# Antibody recognition of a DUF305 domain-containing protein

A helical surface that mixes methionines with acidic and basic side chains poses two problems at once. A binder must cover the nonpolar groups, and it must compensate the charged ones for any water it displaces. The target here, a DUF305 domain-containing protein from Alphaproteobacteria, presented such a surface to an antibody Fv. Every structure and every verdict on binding came from prediction, not measurement.

Target sequence: MQNYRIDNLHPEISMKPALLAAFLLAPLPLLAQEADHSGHMMHGNESPATMAFMEANMKMHGAMEIEYTGDADIDFVRGMIAHHQGAIDMARVVLEHGDDPEVKKLAEEIIAAQESEIRWMTEWLEKNGG

Starting antibody: VH: QVQLQESGPGLVKPSETLSLTCTVSGFPISRDDWHWVRQAPGKGLEWLGVILPGGTKKYNTPFTSRLTISVDTSKNQFSLKLSSVTAADTAVYYCARLTGAEDHHWGQGTLVTVSS VL: EIVLTQSPDFQSVTPKEKVTITCRASQSVNIFLHWYQQKPDQSPKLLIKHASILESGIPSRFSGSGSGTDFTLTINSLEAEDAATYYCQQSFKYPFTFGQGTKLEIK

Here is the predicted structure of the unmutated complex.
Amino acid sequence: MQNYRIDNLHPEISMKPALLAAFLLAPLPLLAQEADHSGHMMHGNESPATMAFMEANMKMHGAMEIEYTGDADIDFVRGMIAHHQGAIDMARVVLEHGDDPEVKKLAEEIIAAQESEIRWMTEWLEKNGG
Amino acid sequence: QVQLQESGPGLVKPSETLSLTCTVSGFPISRDDWHWVRQAPGKGLEWLGVILPGGTKKYNTPFTSRLTISVDTSKNQFSLKLSSVTAADTAVYYCARLTGAEDHHWGQGTLVTVSS
Amino acid sequence: EIVLTQSPDFQSVTPKEKVTITCRASQSVNIFLHWYQQKPDQSPKLLIKHASILESGIPSRFSGSGSGTDFTLTINSLEAEDAATYYCQQSFKYPFTFGQGTKLEIK
């Protein structure tokens, strides 16, 4: 049985001050490797699927760097269009390269739902100065 | 099936604003990256910038103060404005789709001459 | 900014010879390097995407190789219609950049 104080010792709380200090002291190269898509040089996997996933991720990262207006509605809609298109791109990669019919069905459902939402968000921006 | 076509004035006076529009057919403009590239006569290709899904824009460094790329989703068009032009801005301007899982596409290009 | 340097700038080549054009990036672009062919008064035409993937409809005499910073476009058994200017382009990091171009002419 794990040792906890009910309010202070669950898995997230295992980030005690020493662990938080480690986060604050994390080397910039490690953070850049994990967060910076442009610096992703881990193994250079060149399968067609891997290349397509890497490209979709790079595009989504670029698109999600929106210029914030300060209007929460506009900023949300712009960011969510970028996010949804990235998800659609990834779903299409799995439809082309994947083998599992259950995963492919999920990908089709993701595409259909998120295309509908992008259409709504695009029309909303047109009407609201986006 | 996707087609891109540039349109706009072929002659612009120095110090004025060059303005071009790219009409996209066969694909929703909100769902991909759309680029502007130019080529001065006898010179190489120069990437100008891109508009991304959701409206994020990225500009090549020399153009950050003069270049504006915008989109009109109701017309399925995206546009280029380059302010304070000089003779050095004389070029063929291309709109293009340069990345993605789908096919790459280029417009036919339109020559813009900057002259008095 | 990632600078792409092509070599050579110009090459005059006999038909049926093998042609090699190189592109060197100032920093790694992984495999996100593409090759275009451009003939006079035409838009650029994609030949090779992601360093080595031949685009549909492009003759098999064209091939690409490399990753990281050093890339090569190869034309096996050059044909007269291959006279054109060739550009590499990276899509790894904004701003996207093109090499300065390599002009091929037929002797």

Residues are numbered sequentially along each chain, not by an antibody convention. Each candidate was made from, and compared with, the best design up to that point, called the baseline.

1. The first candidate had serine in place of heavy-chain Arg31, threonine in place of light-chain Ser28 and glycine in place of light-chain Ile31. The modelled interface improved, and all three swaps entered the baseline. Ser31 kept a backbone hydrogen bond to target Gln85, giving up a salt bridge to target Glu115 but escaping the like charge of target Arg92. Gly31 barely reached target Met51, against which light-chain Phe32 now settled, and position 28 made no lasting contact in either form. No one swap could be credited.

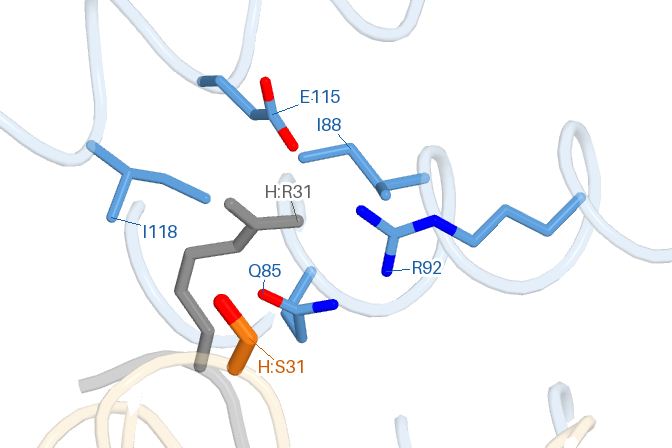
Serine in place of heavy-chain Arg31 near target Gln85, Arg92 and Glu115, with the old side chain gray, the new one orange and target residues blue. These views use one predicted model apiece and draw its polar contacts as dashes; the discussion ignores those that don't recur across predictions.

2. The light chain received alanine in place of Gly31, histidine in place of Phe32 and tryptophan in place of Phe92. The modelled interface deteriorated sharply. Phe32 had covered target Met51, Met54, Glu55 and Met58, whereas histidine only grazed the first three. Ala31 met target Met51, position 92 moved from target Met58 to Met54, and the pose shifted. Losing a nonpolar ring over the methionines was a plausible cause, though not an isolated one.

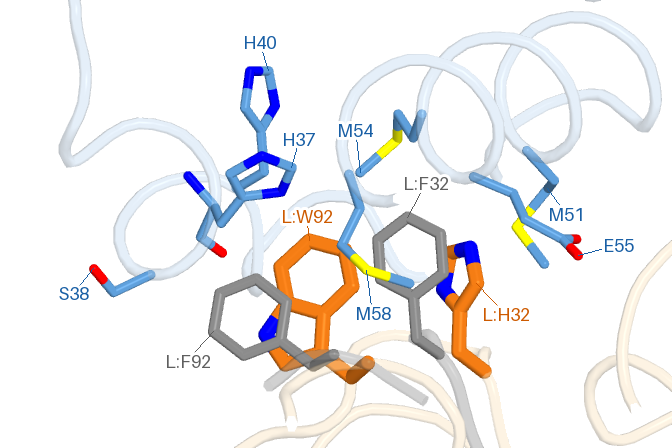
Histidine and tryptophan in place of light-chain Phe32 and Phe92, near target Met51, Met54 and Met58.

3. With arginine in place of heavy-chain Thr56, the modelled interface deteriorated severely. This CDR-H2 threonine had rested on target Ala63 and hydrogen-bonded to its backbone. The candidate could not be placed reliably on the target, perhaps because a long, charged side chain did not suit so close an approach.

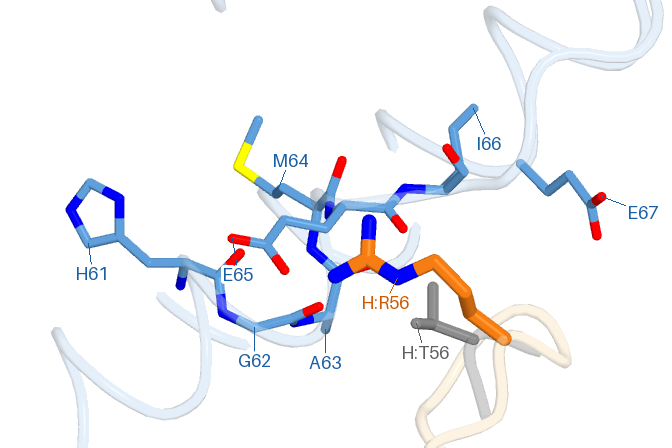
Arginine in place of heavy-chain Thr56, overlaid on the baseline pose beside target Gly62, Ala63 and Glu65.

4. Glutamate in place of heavy-chain Thr99 came with leucine in place of light-chain Gly31 and methionine in place of light-chain Phe32. The modelled interface deteriorated greatly, leaving no trustworthy pose. Thr99 had lain against target Glu55 and Lys59, so repulsion from Glu55 may have contributed, as may the loss of the Phe32 ring.

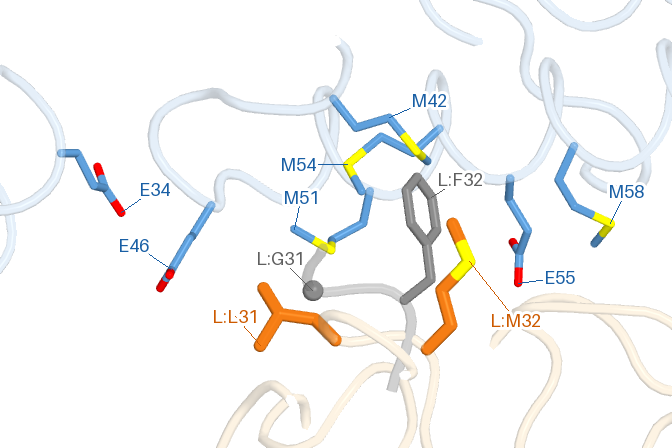
Methionine and leucine in place of light-chain Phe32 and Gly31, near target Met51, Met54 and Glu55.

5. Phenylalanine went in place of heavy-chain Thr56, and the modelled interface deteriorated steeply. No dependable arrangement emerged. The ring had no hydroxyl to offer the backbone of target Ala63 and was probably too bulky for the space.

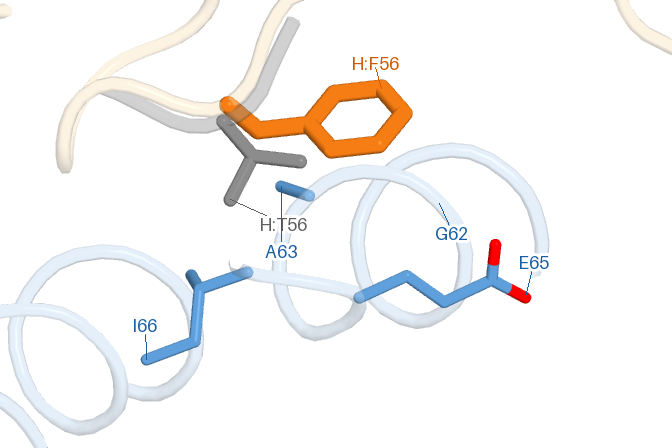
Phenylalanine in place of heavy-chain Thr56, near target Ala63 and Ile66.

6. The heavy chain took phenylalanine in place of Pro53, histidine in place of Thr56 and arginine in place of Lys58. The modelled interface deteriorated severely, and the pose became uncertain. In the baseline, Pro53 had touched target Gln85, Thr56 had held target Ala63, and Lys58 had paired with target Glu65. Enlarging all three may have crowded CDR-H2.

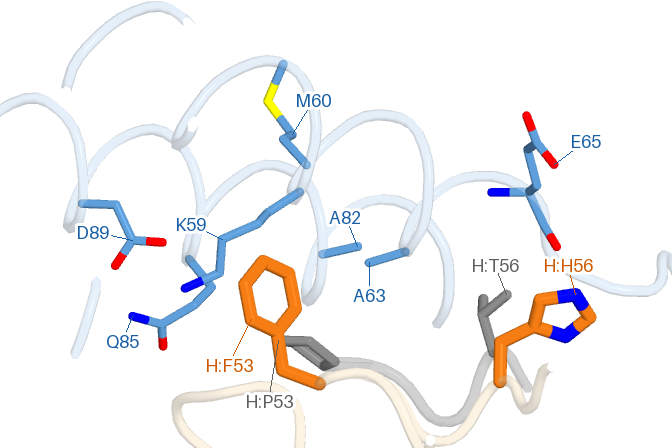
Phenylalanine and histidine in place of heavy-chain Pro53 and Thr56, near target Ala63, Glu65 and Gln85.

7. With glutamate in place of heavy-chain Asp33, the modelled interface deteriorated greatly. Both acids lay against target Lys59, and the backbone of heavy-chain Gly100 even gained a hydrogen bond to target Glu55. The contacts did not explain why one extra methylene cost so much.

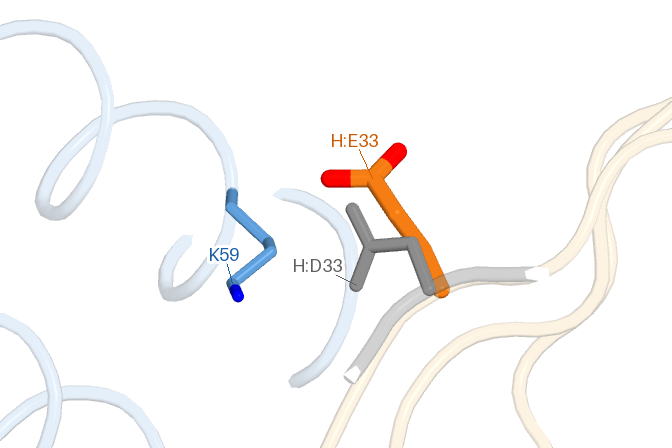
Glutamate in place of heavy-chain Asp33, beside target Lys59.

8. This candidate's heavy chain carried glutamate in place of Ser31, glutamine in place of Asp33 and tyrosine in place of Thr99. The modelled interface held level, and the baseline stood. Glu31 formed a salt bridge with target Arg92 but approached the like charge of target Glu115. Gln33 stayed against target Lys59, and Tyr99 added a hydrogen bond to the backbone of target Glu55, while light-chain Ile53 lost contact with target Pro48. Gains and losses may have cancelled.

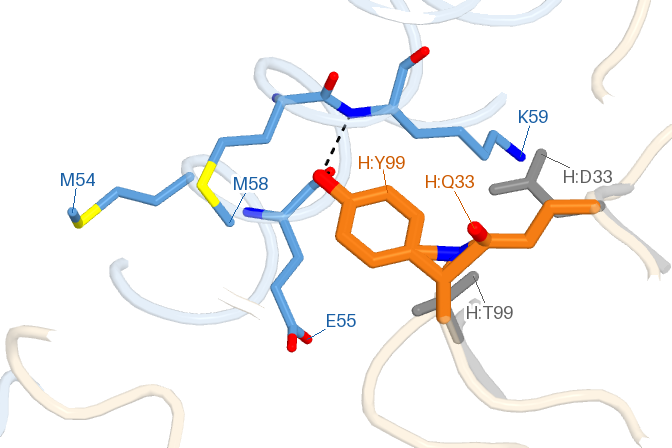
Tyrosine and glutamine in place of heavy-chain Thr99 and Asp33, near target Glu55 and Lys59.

9. Phenylalanine in place of light-chain Ile53 left the modelled interface about as good as before and was not kept. Isoleucine had touched target Pro48, and the ring reached target Ser47 as well. The wider contact brought no evident benefit.

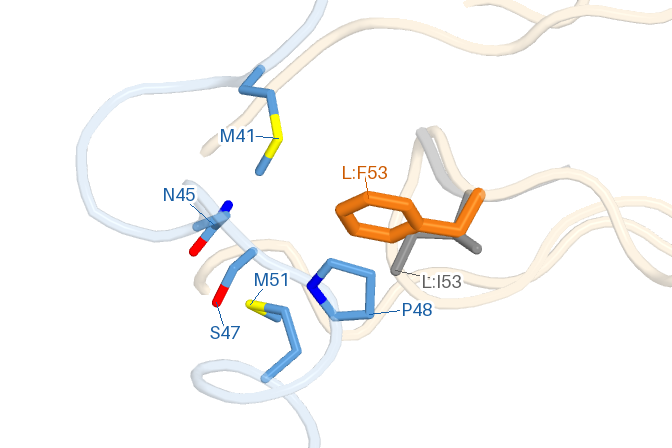
Phenylalanine in place of light-chain Ile53, near target Ser47 and Pro48.

10. With valine in place of heavy-chain Thr56, the modelled interface deteriorated. Valine kept the contact with target Ala63 and added target Ile66, but lost the hydrogen bond to the Ala63 backbone. Because valine is nearly threonine's shape, this suggested that the hydroxyl mattered, while the heavier losses with arginine and phenylalanine pointed to a size limit too.

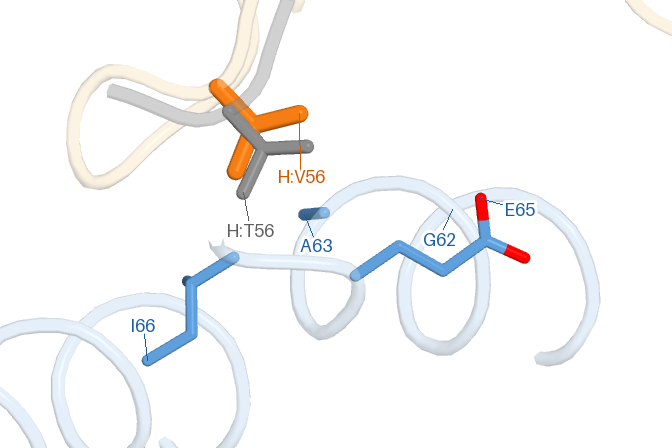
Valine in place of heavy-chain Thr56, near target Ala63 and Ile66.

11. Proline in place of heavy-chain Lys58 was combined with leucine in place of heavy-chain Gly100 and threonine in place of light-chain Asn30. The modelled interface deteriorated sharply, with no credible pose. Proline could not preserve the salt bridge to target Glu65 and may have distorted the backbone. Gly100 and Asn30 had only brushed the target, but their replacements could also have contributed.

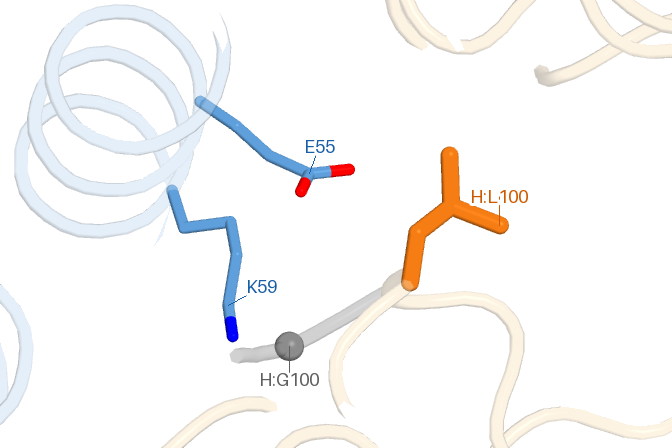
Leucine in place of heavy-chain Gly100, overlaid on the baseline pose beside target Glu55 and Lys59.

12. When isoleucine stood in place of heavy-chain Gly54, the modelled interface deteriorated severely. Glycine had just skimmed target Arg78 and Ile81, and the candidate found no reliable orientation. A branched side chain may have lacked room, or the loop may have needed glycine's backbone freedom.

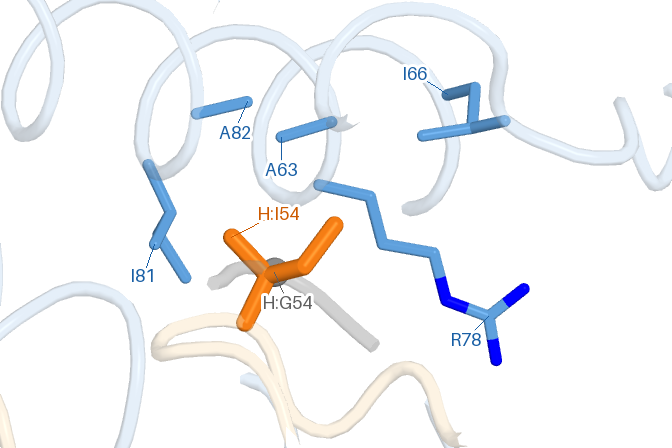
Isoleucine in place of heavy-chain Gly54, near target Arg78 and Ile81.

13. Arginine returned in place of heavy-chain Ser31. The modelled interface improved, giving a new baseline. Serine had offered only a backbone hydrogen bond to target Gln85. Arginine added a second bond, lay along target Gln85 and Glu115, and restored the salt bridge to the latter, apparently outweighing its proximity to target Arg92. By inference, the first candidate had owed its gain to the light-chain swaps.

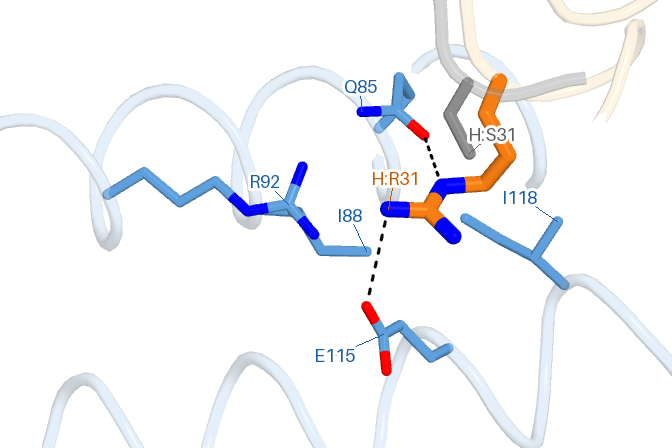
Arginine in place of heavy-chain Ser31, near target Gln85, Arg92 and Glu115.

14. Glycine in place of heavy-chain Asp32 accompanied threonine in place of heavy-chain Gly100 and serine in place of light-chain Asn30. The modelled interface deteriorated. None of the new residues held a stable contact, and the salt bridge from Asp32 to target Lys59 vanished, although heavy-chain Asp33 formed one instead. Heavy-chain Arg31 lost its backbone bond to target Gln85, and target Met58 passed from light-chain Phe32 to light-chain Tyr94 and Phe96. The substitute contacts seemingly fell short.

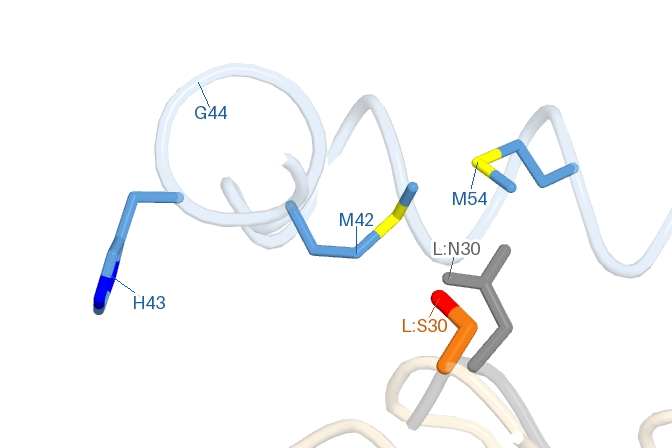
Serine in place of light-chain Asn30, near target His43, Gly44 and Met54.

15. With histidine in place of heavy-chain Thr99, the modelled interface neither improved nor deteriorated appreciably, so threonine stayed. Histidine exchanged contact with target Lys59 for packing and a hydrogen bond at target Glu55, while heavy-chain Asp33 paired with the lysine. The trade appeared even.

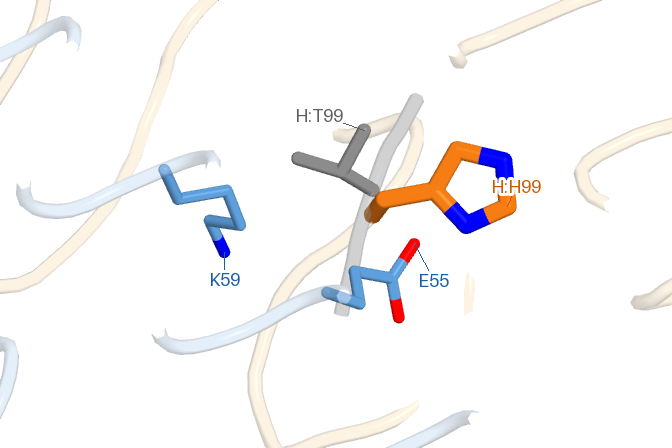
Histidine in place of heavy-chain Thr99, near target Glu55 and Lys59.

16. Alanine in place of heavy-chain Leu52 came with phenylalanine in place of light-chain Gly31 and arginine in place of light-chain Ser52. The modelled interface improved, and all three swaps were kept. Where glycine had scarcely touched target Met51, Phe31 covered both it and target Met54, a natural pairing of an aromatic ring with polarizable thioethers. Unlike the unengaged serine, Arg52 hydrogen-bonded to the backbone of target Glu46 and leaned on target Met51. Ala52 retained contact with target Ala63 but not Gly62. The individual contributions remained unresolved.

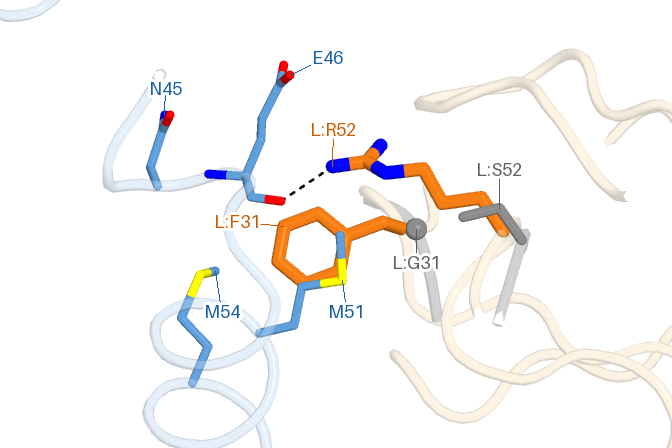
Phenylalanine and arginine in place of light-chain Gly31 and Ser52, near target Glu46, Met51 and Met54.

Candidate 16 was the best overall, with a confidently modelled interface greatly improved over the start. It differed from the starting antibody by heavy-chain Ala52 and light-chain Thr28, Phe31 and Arg52.

Final antibody: VH: QVQLQESGPGLVKPSETLSLTCTVSGFPISRDDWHWVRQAPGKGLEWLGVIAPGGTKKYNTPFTSRLTISVDTSKNQFSLKLSSVTAADTAVYYCARLTGAEDHHWGQGTLVTVSS VL: EIVLTQSPDFQSVTPKEKVTITCRASQTVNFFLHWYQQKPDQSPKLLIKHARILESGIPSRFSGSGSGTDFTLTINSLEAEDAATYYCQQSFKYPFTFGQGTKLEIK

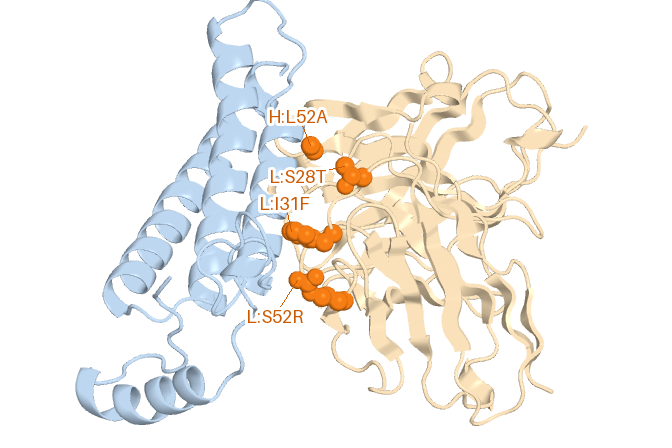
The whole final complex, with the target pale blue, the antibody pale orange and side chains that differ from the start as orange spheres.

For this target, the predictions favored nonpolar aromatic cover over its Met51, Met54 and Met58, supplied by light-chain Phe31, Phe32 and Phe92. Beside that patch, light-chain His50 and Arg52 hydrogen-bonded to target Glu55 and the Glu46 backbone. The favored heavy chain supplied complementary charges: Arg31 for target Glu115, Asp32 for target Lys59 and Lys58 for target Glu65. Its small, hydroxyl-bearing Thr56 met the backbone of target Ala63, while its framework Thr73 and Ser74, never varied, engaged target Glu126.

Heavy-chain position 99 tolerated histidine, and light-chain position 53 phenylalanine, without predicted gain. The predictions disfavored bulk at heavy-chain Gly54 or Thr56, loss of the Thr56 hydroxyl, and glutamate in place of heavy-chain Asp33. Less certainly, since those swaps came only in combinations, they also argued against replacing light-chain Phe32 or heavy-chain Asp32 and Lys58.